The binder covers a mostly helical surface near the N-terminus of a GBF1-like tetratricopeptide repeats domain-containing protein from Ranunculales. Leucines, valines and isoleucines make up much of this surface, with some charged and polar side chains among them. The binder is a 66-residue miniprotein of three helices. Every structure and every change in binding described here comes from computation, not from measurement.

Target sequence: MVVFTLLDDLLEISQSHSTKDYHNIEGTLVLAMMLLSKVFLQILHDLSQLATFCKLWLGVLTRMEKYMKAKIKGKRSEKLQHLVPELLKSTLFVMKARGVLIPRSALGGDSLWELMWLHVNNINPSLQCEVFPNLDYVNV

Starting binder sequence: MPRRRRVRRFMRILRRMGPAFASTESIGILSIFFLRAFANNDDDSDEDIEEALDEAEELLDELRRQ

The two are predicted to dock like this:
Amino acid sequence: MVVFTLLDDLLEISQSHSTKDYHNIEGTLVLAMMLLSKVFLQILHDLSQLATFCKLWLGVLTRMEKYMKAKIKGKRSEKLQHLVPELLKSTLFVMKARGVLIPRSALGGDSLWELMWLHVNNINPSLQCEVFPNLDYVNV
Amino acid sequence: MPRRRRVRRFMRILRRMGPAFASTESIGILSIFFLRAFANNDDDSDEDIEEALDEAEELLDELRRQ
């Protein structure tokens, strides 16, 4: 997928010690994550009709996690660390509202569903409870 | 290197898109590019990447002429 290749190339170059040739690299990574989320949600209905949708969604989650963990000049980006968890939250709630997040069968089985939540929990640990509240959940 | 050149192109596109994020019309137009990029099965040839970058730049140029 072209957009994932471009996102991966951008991230790899941004983390190299040769980044002084690229002004405002952190701001560009922020724009990349905002673009990924906004465009994904804009075309979500069409993407959800593709046989490859589950892999596309896992691909988005993978890039969000990688960008949040990115080190620029050896340091984690504060902007990405604050942005990506909130972008994922917004994305998940829109997907839920549009009926795209359906347990088990929509993601091609339990293993894909579990893999999705693994990535989500690595980015923002509280979201699973917020998106799908569990009635067995005791007050915390 | 072709990777460094295409990353510079992509960075330029992202910076041009930044002001467009406030416009639903601009996001709608750019979403056509991403729908085609997401619909392709698995082979991201250098030709596919160059074509996608060319298309994104043309769409941004068209928005500026309006």

All mutations are in the binder. Each variant is made from the running best, initially the starting design, and compared with it.

## Variant 1: F34Y, I49Y and L53I

Phe34, on the binder's second helix, lies against target Val3, Leu35 and Val39. On its third helix, Ile49 touches target Val2, Thr5 and Leu6, and Leu53 meets the same Leu6. With all three mutated, computed binding goes down sharply, and the starting design stays. The variant cannot be placed reliably on the target. Two added tyrosines may suit these largely nonpolar sites poorly, but no single mutation can be blamed.

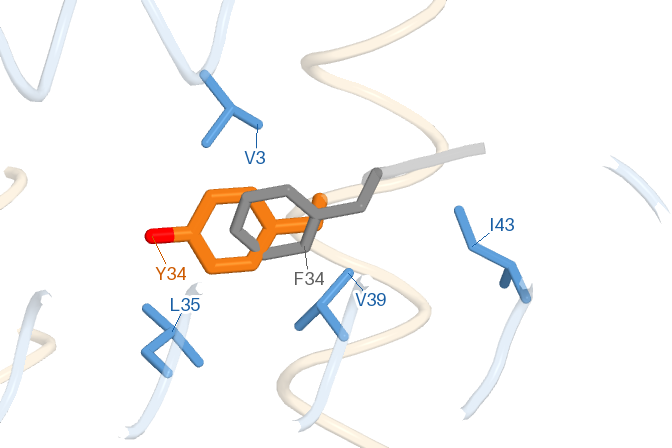
F34Y beside target Val3, Leu35, Val39 and Ile43, with the old side chain gray, the new one orange and target residues blue. Here and below, any dashes link polar atoms that lie close in one sampled model; a bond that most other predictions lack is treated as absent in the text.

## Variant 2: R15H

Arg15, on the binder's first helix, hydrogen-bonds to target Thr28 and the backbone of target His23. The histidine variant scores about level with the running best and is not kept. It loses the backbone bond but retains the other and rests against target Thr28 and Leu31, plausibly an even trade.

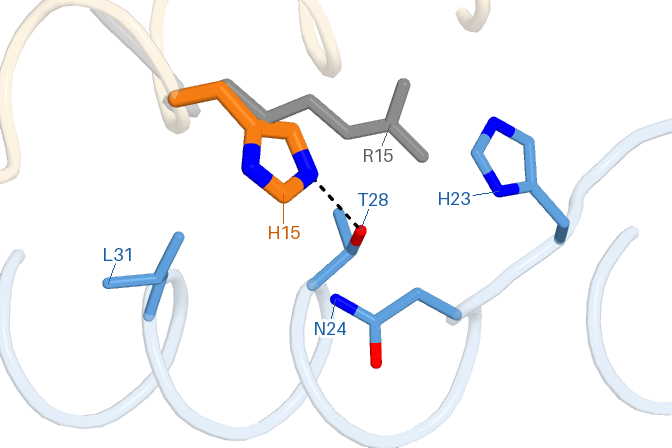
R15H with target His23, Asn24, Thr28 and Leu31.

## Variant 3: R8W

Binder Arg8, also on the first helix, has no lasting contact with the target. Tryptophan leaves computed binding essentially unchanged and is set aside. Its ring reaches target Tyr22, and binder Ile27 picks up target Lys38, but these added contacts appear to be worth little.

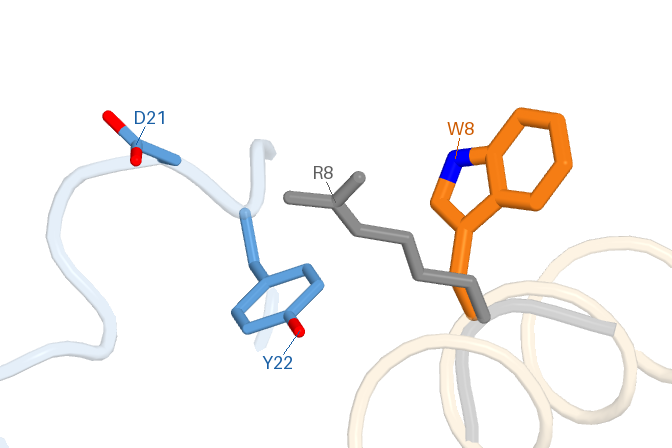
R8W near target Asp21 and Tyr22.

## Variant 4: R8A and F21M

Binder Arg8 now becomes alanine, while Phe21, which touches target Leu31, Met34, Leu35 and Lys38 from the first helix, becomes methionine. Computed binding goes up, making this the running best. Binder Met21 keeps target Met34 and Leu35 and forms a backbone hydrogen bond with target Lys38, which binder Ile27 also touches. Binder Ala8 only grazes target Tyr22. Flexible methionine may fit better than a rigid ring, and alanine favors helices, but their contributions cannot be separated.

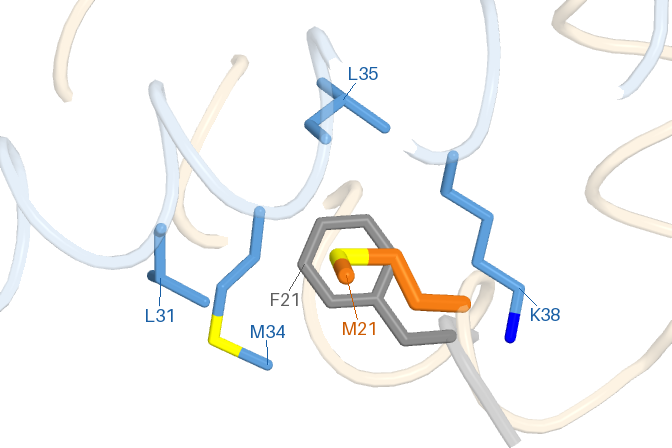
F21M among target Leu31, Met34, Leu35 and Lys38.

## Variant 5: F10L and F38L

Phe10, on the binder's first helix, covers target Leu6, Leu7 and Leu10; Phe38, on its second, meets target Val3, Phe4, Leu47 and Leu56. The double mutant scores below the running best and is dropped. Position 10 loses target Leu7 and position 38 loses target Phe4. Leucine remains hydrophobic but probably fills one or both sites less completely.

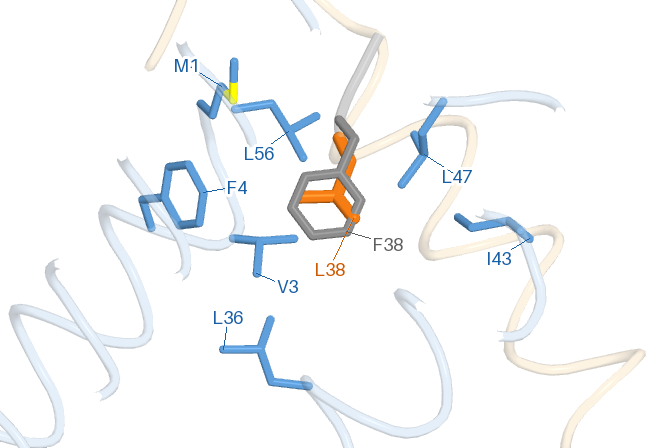
F38L with target Met1, Val3, Phe4, Leu36, Ile43, Leu47 and Leu56.

## Variant 6: I49L

Binder Ile49, against target Val2, Thr5 and Leu6, is exchanged for its isomer. The variant scores above the running best and replaces it. Leucine touches the same residues, so the contacts do not explain the gain. Moving the branch point away from the backbone may favor the helix or ease the local fit.

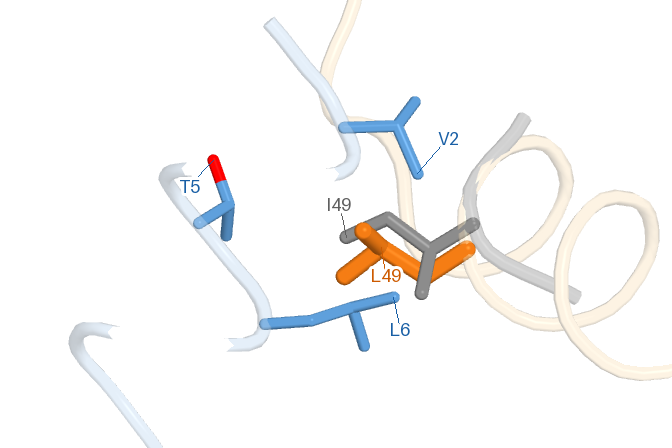
I49L against target Val2, Thr5 and Leu6.

## Variant 7: R3K

Arg3, early in the binder's first helix, forms salt bridges with target Asp9 and Glu12. With lysine, computed binding holds steady, and arginine is retained. Lysine bridges only to target Glu12, though it still touches Asp9, suggesting that pairing with both acids adds little.

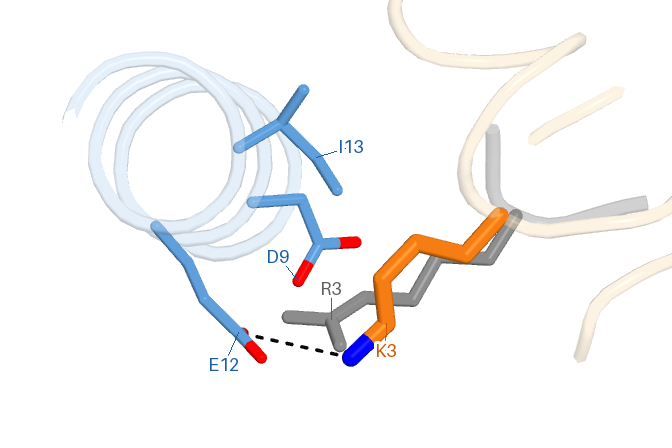
R3K beside target Asp9, Glu12 and Ile13.

## Variant 8: S31L

Ser31, on the binder's second helix, sits against target Gln42. Leucine here scores far below the running best and is discarded. It touches target Ile43 instead, while binder Met21 loses target Met34 and binder Leu35 loses target Asp46. The larger side chain probably lacks room and displaces its neighbors.

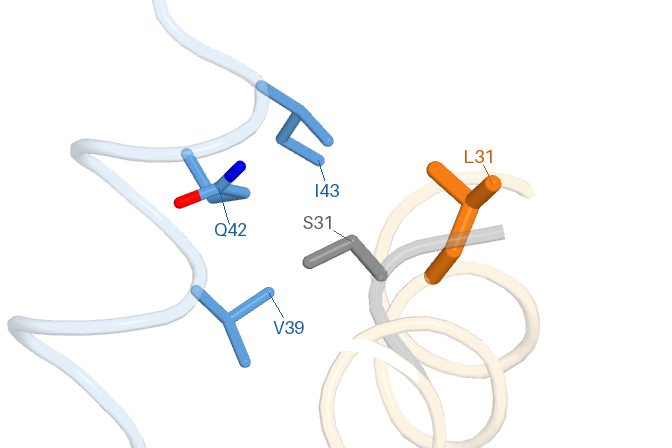
S31L with target Val39, Gln42 and Ile43.

## Variant 9: D44L

Asp44, in the loop between the binder's second and third helices, hydrogen-bonds to target Thr5 and the backbone of target Met1 and Val2. Computed binding goes down with leucine, so aspartate stays. Leucine rests on target Met1 and Val2, and binder Ala37 and Asn40 gain contact with that valine. These contacts apparently do not repay the loss of the carboxylate's hydrogen bonds.

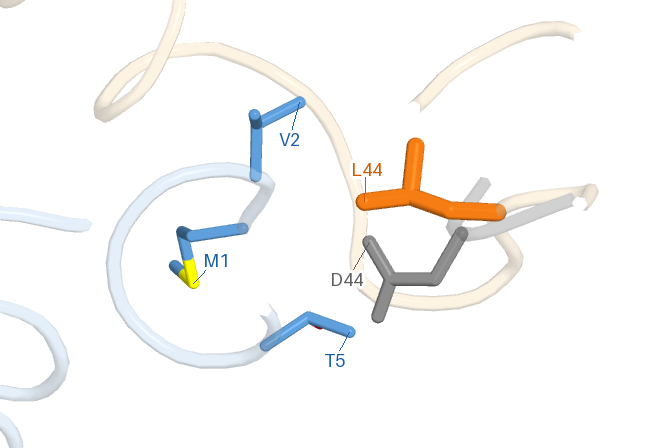
D44L beside target Met1, Val2 and Thr5.

## Variant 10: R15E, M21Y and N40F

Binder Arg15 bonds to target His23 and Thr28, binder Met21 meets target Met34, Leu35 and Lys38, and Asn40 in the binder's loop brushes target Met1. The combination scores below the running best and is not kept. The tyrosine retains methionine's neighbors, but the glutamate loses arginine's hydrogen bonds and the phenylalanine finds no steady partner. Charge reversal, added bulk or an exposed ring could each contribute.

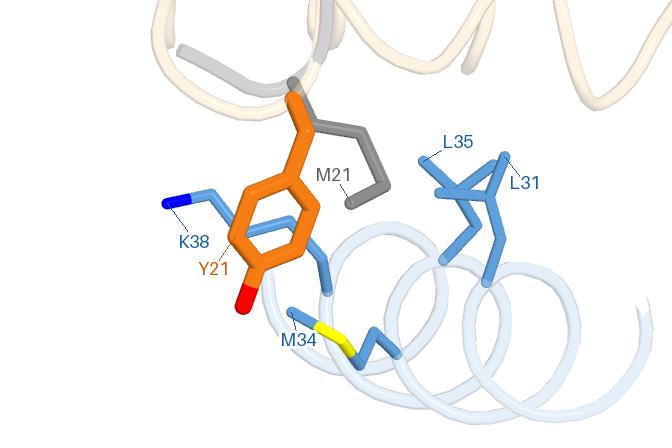
M21Y among target Leu31, Met34, Leu35 and Lys38.

## Variant 11: M17Y

Met17, on the binder's first helix, leans on target Leu35. Tyrosine sends computed binding steeply down, leaving the running best in place. No dependable arrangement of the complex emerges, so the cause is uncertain. A site that accommodates a slender, flexible chain may have no space for a ring with a polar tip.

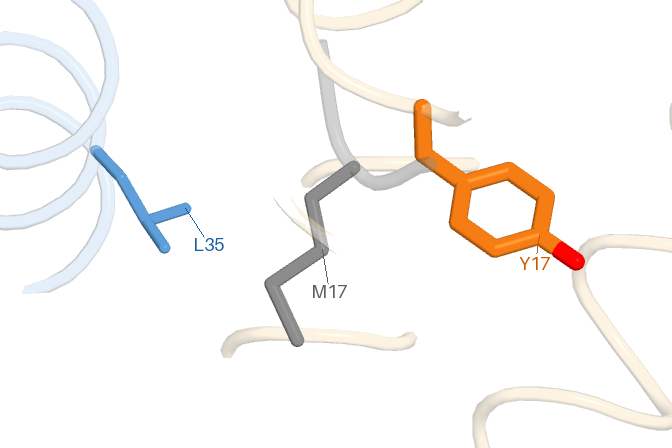
M17Y next to target Leu35.

## Variant 12: R3A and I27V

Binder Arg3 pairs with target Asp9 and Glu12, and Ile27, on the binder's second helix, touches target Lys38 and Gln42. Shortening both makes no appreciable difference to computed binding, and neither mutation is carried forward. Valine keeps isoleucine's partners, whereas alanine no longer engages the target. Unless the mutations offset each other, the salt bridges seem dispensable, perhaps because water competes for these charges.

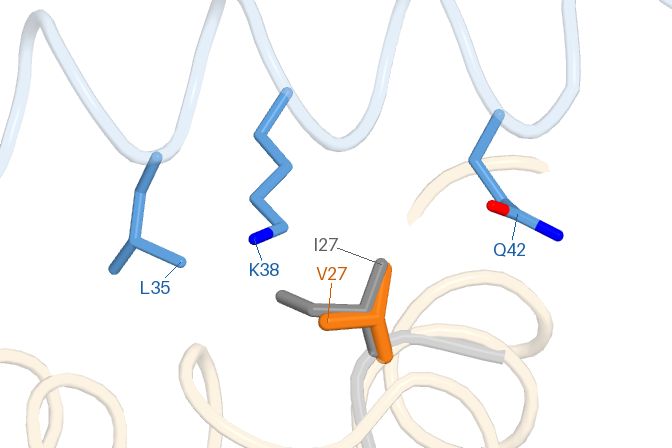
I27V with target Leu35, Lys38 and Gln42.

## Variant 13: R15P, A37Q and L49Q

Binder Arg15 bonds to target His23 and Thr28, Ala37 on the binder's second helix skims target Val3, and binder Leu49 touches target Val2, Thr5 and Leu6. Computed binding goes up, and all three mutations enter the running best.

The proline lies against target Leu31, binder Gln37 lightly touches the target's N-terminus, and binder Gln49 keeps target Val2 and Thr5. Elsewhere, binder Arg4, Met21 and Phe38 gain target Ile13, Val39 and Met1, respectively, while a few other contacts lapse. Proline usually strains a helix and glutamine gives up hydrophobicity, so the benefit may come from a shift in how the whole binder sits. No one mutation can be credited.

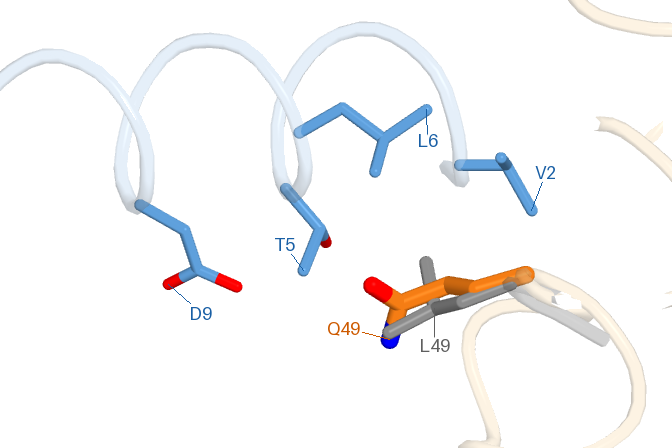
L49Q beside target Val2, Thr5, Leu6 and Asp9.

## Variant 14: S31L

In the new running best, binder Ser31 makes only glancing contact with target Gln42 and Ile43. The leucine variant scores far below it and is rejected. This time the model finds no trustworthy placement for the binder. A large loss in both backgrounds supports the inference that this position has little spare room.

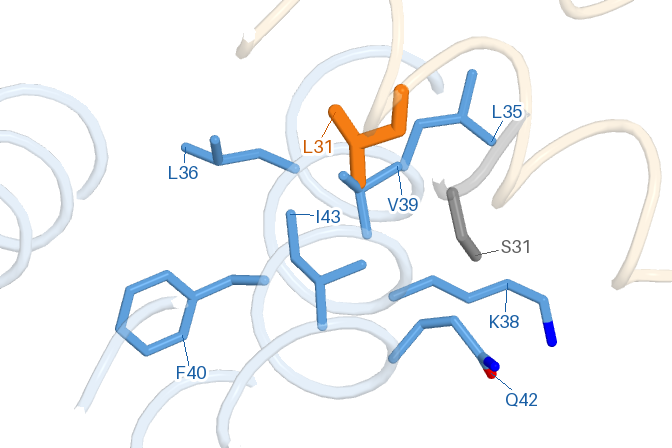
S31L, with the variant laid onto the earlier design's pose, among target Leu35, Leu36, Lys38, Val39, Phe40, Gln42 and Ile43.

## Variant 15: Q37Y

Binder Gln37 just reaches target Met1, Val2 and Val3. With tyrosine, computed binding goes down by a wide margin, and glutamine stays. The ring settles on target Val2 and some contacts form elsewhere, but binder Phe38 loses target Leu47 and Leu56, and binder Phe10 loses target Leu7. The new ring probably pulls both phenylalanines away from more valuable packing.

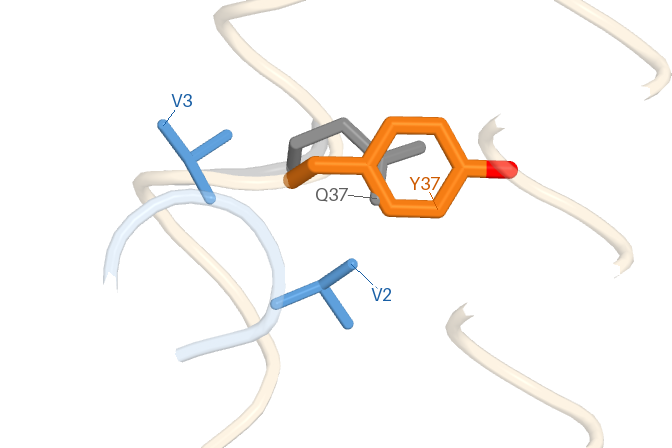
Q37Y next to target Val2 and Val3.

## Variant 16: R3Y, P15I and N41I

Binder Arg3 pairs with target Asp9 and Glu12, and binder Pro15 touches target Leu31. Asn41, in the binder's loop, shares a backbone hydrogen bond with target Met1 and rests on target Thr52. The variant scores far below the running best and is dropped. Its position on the target is too uncertain to read contacts from. Isoleucine might distort the loop, since asparagine allows backbone shapes that it disfavors, but the other mutations could also be responsible.

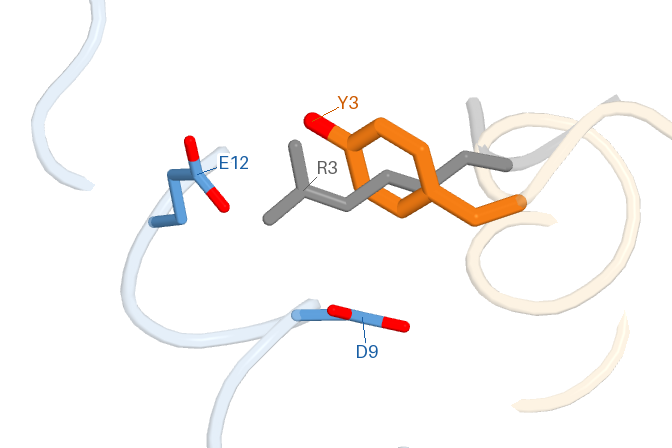
R3Y near target Asp9 and Glu12.

## Variant 17: Q37E and F38N

Binder Gln37 grazes the target's N-terminus, while its neighbor Phe38 nestles among target Met1, Val3, Phe4, Ile43, Leu47 and Leu56. Computed binding goes down heavily, and the running best stands. The glutamate remains marginal, and the asparagine only brushes target Met1, Leu50 and Thr52. Removing the ring from its hydrophobic pocket is the likeliest cause, although the added charge may contribute.

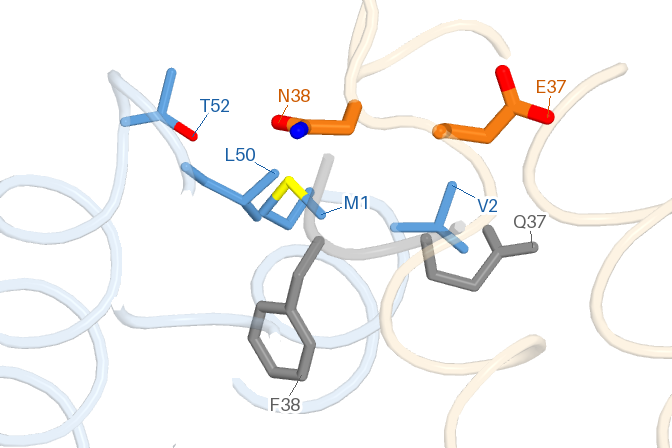
F38N and Q37E, with the old binder laid onto the new pose, beside target Met1, Val2, Leu50 and Thr52.

## The resulting design

The best design overall is variant 13, which scores far above the start in predicted binding. It carries R8A, R15P, F21M, A37Q and I49Q, the last reached by way of leucine.

Final binder sequence: MPRRRRVARFMRILPRMGPAMASTESIGILSIFFLRQFANNDDDSDEDQEEALDEAEELLDELRRQ

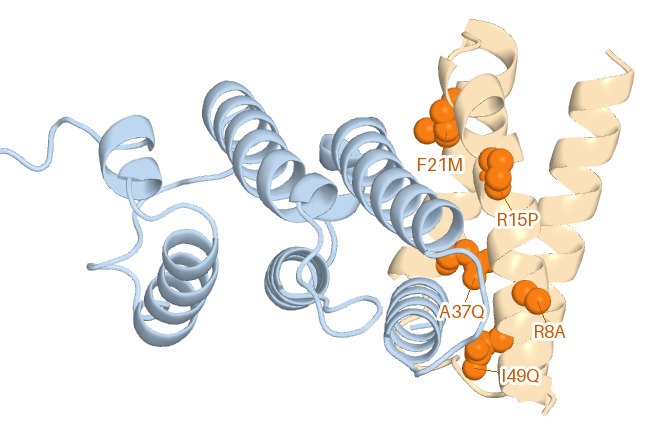
The whole final complex, with the target pale blue, the binder pale orange and side chains that differ from the start as orange spheres.

The predictions favor a binder that fills the target's hydrophobic surface without crowding it. Binder Phe10 covers target Leu6, Leu7 and Leu10, and binder Phe38 occupies the pocket around target Phe4, Leu47 and Leu56. Large aromatic side chains appear preferable there, though neither position is mutated alone. Near target Leu35 to Gln42, the favored binder has flexible methionines at 17 and 21 and a small residue at 31. At the target's N-terminus, the predictions favor a polar binder loop, with aspartate over leucine at 44.

Other binder positions allow more freedom. The salt bridges at 3 and hydrogen bonds at 15 appear optional, and position 8 accepts both small and large residues. Position 49 prefers leucine to isoleucine and accepts glutamine alongside the mutations at 15 and 37. The changes to avoid are shrinking the two phenylalanines and adding bulk where space seems tight, as with leucine at 31 or tyrosine at 17 or 37.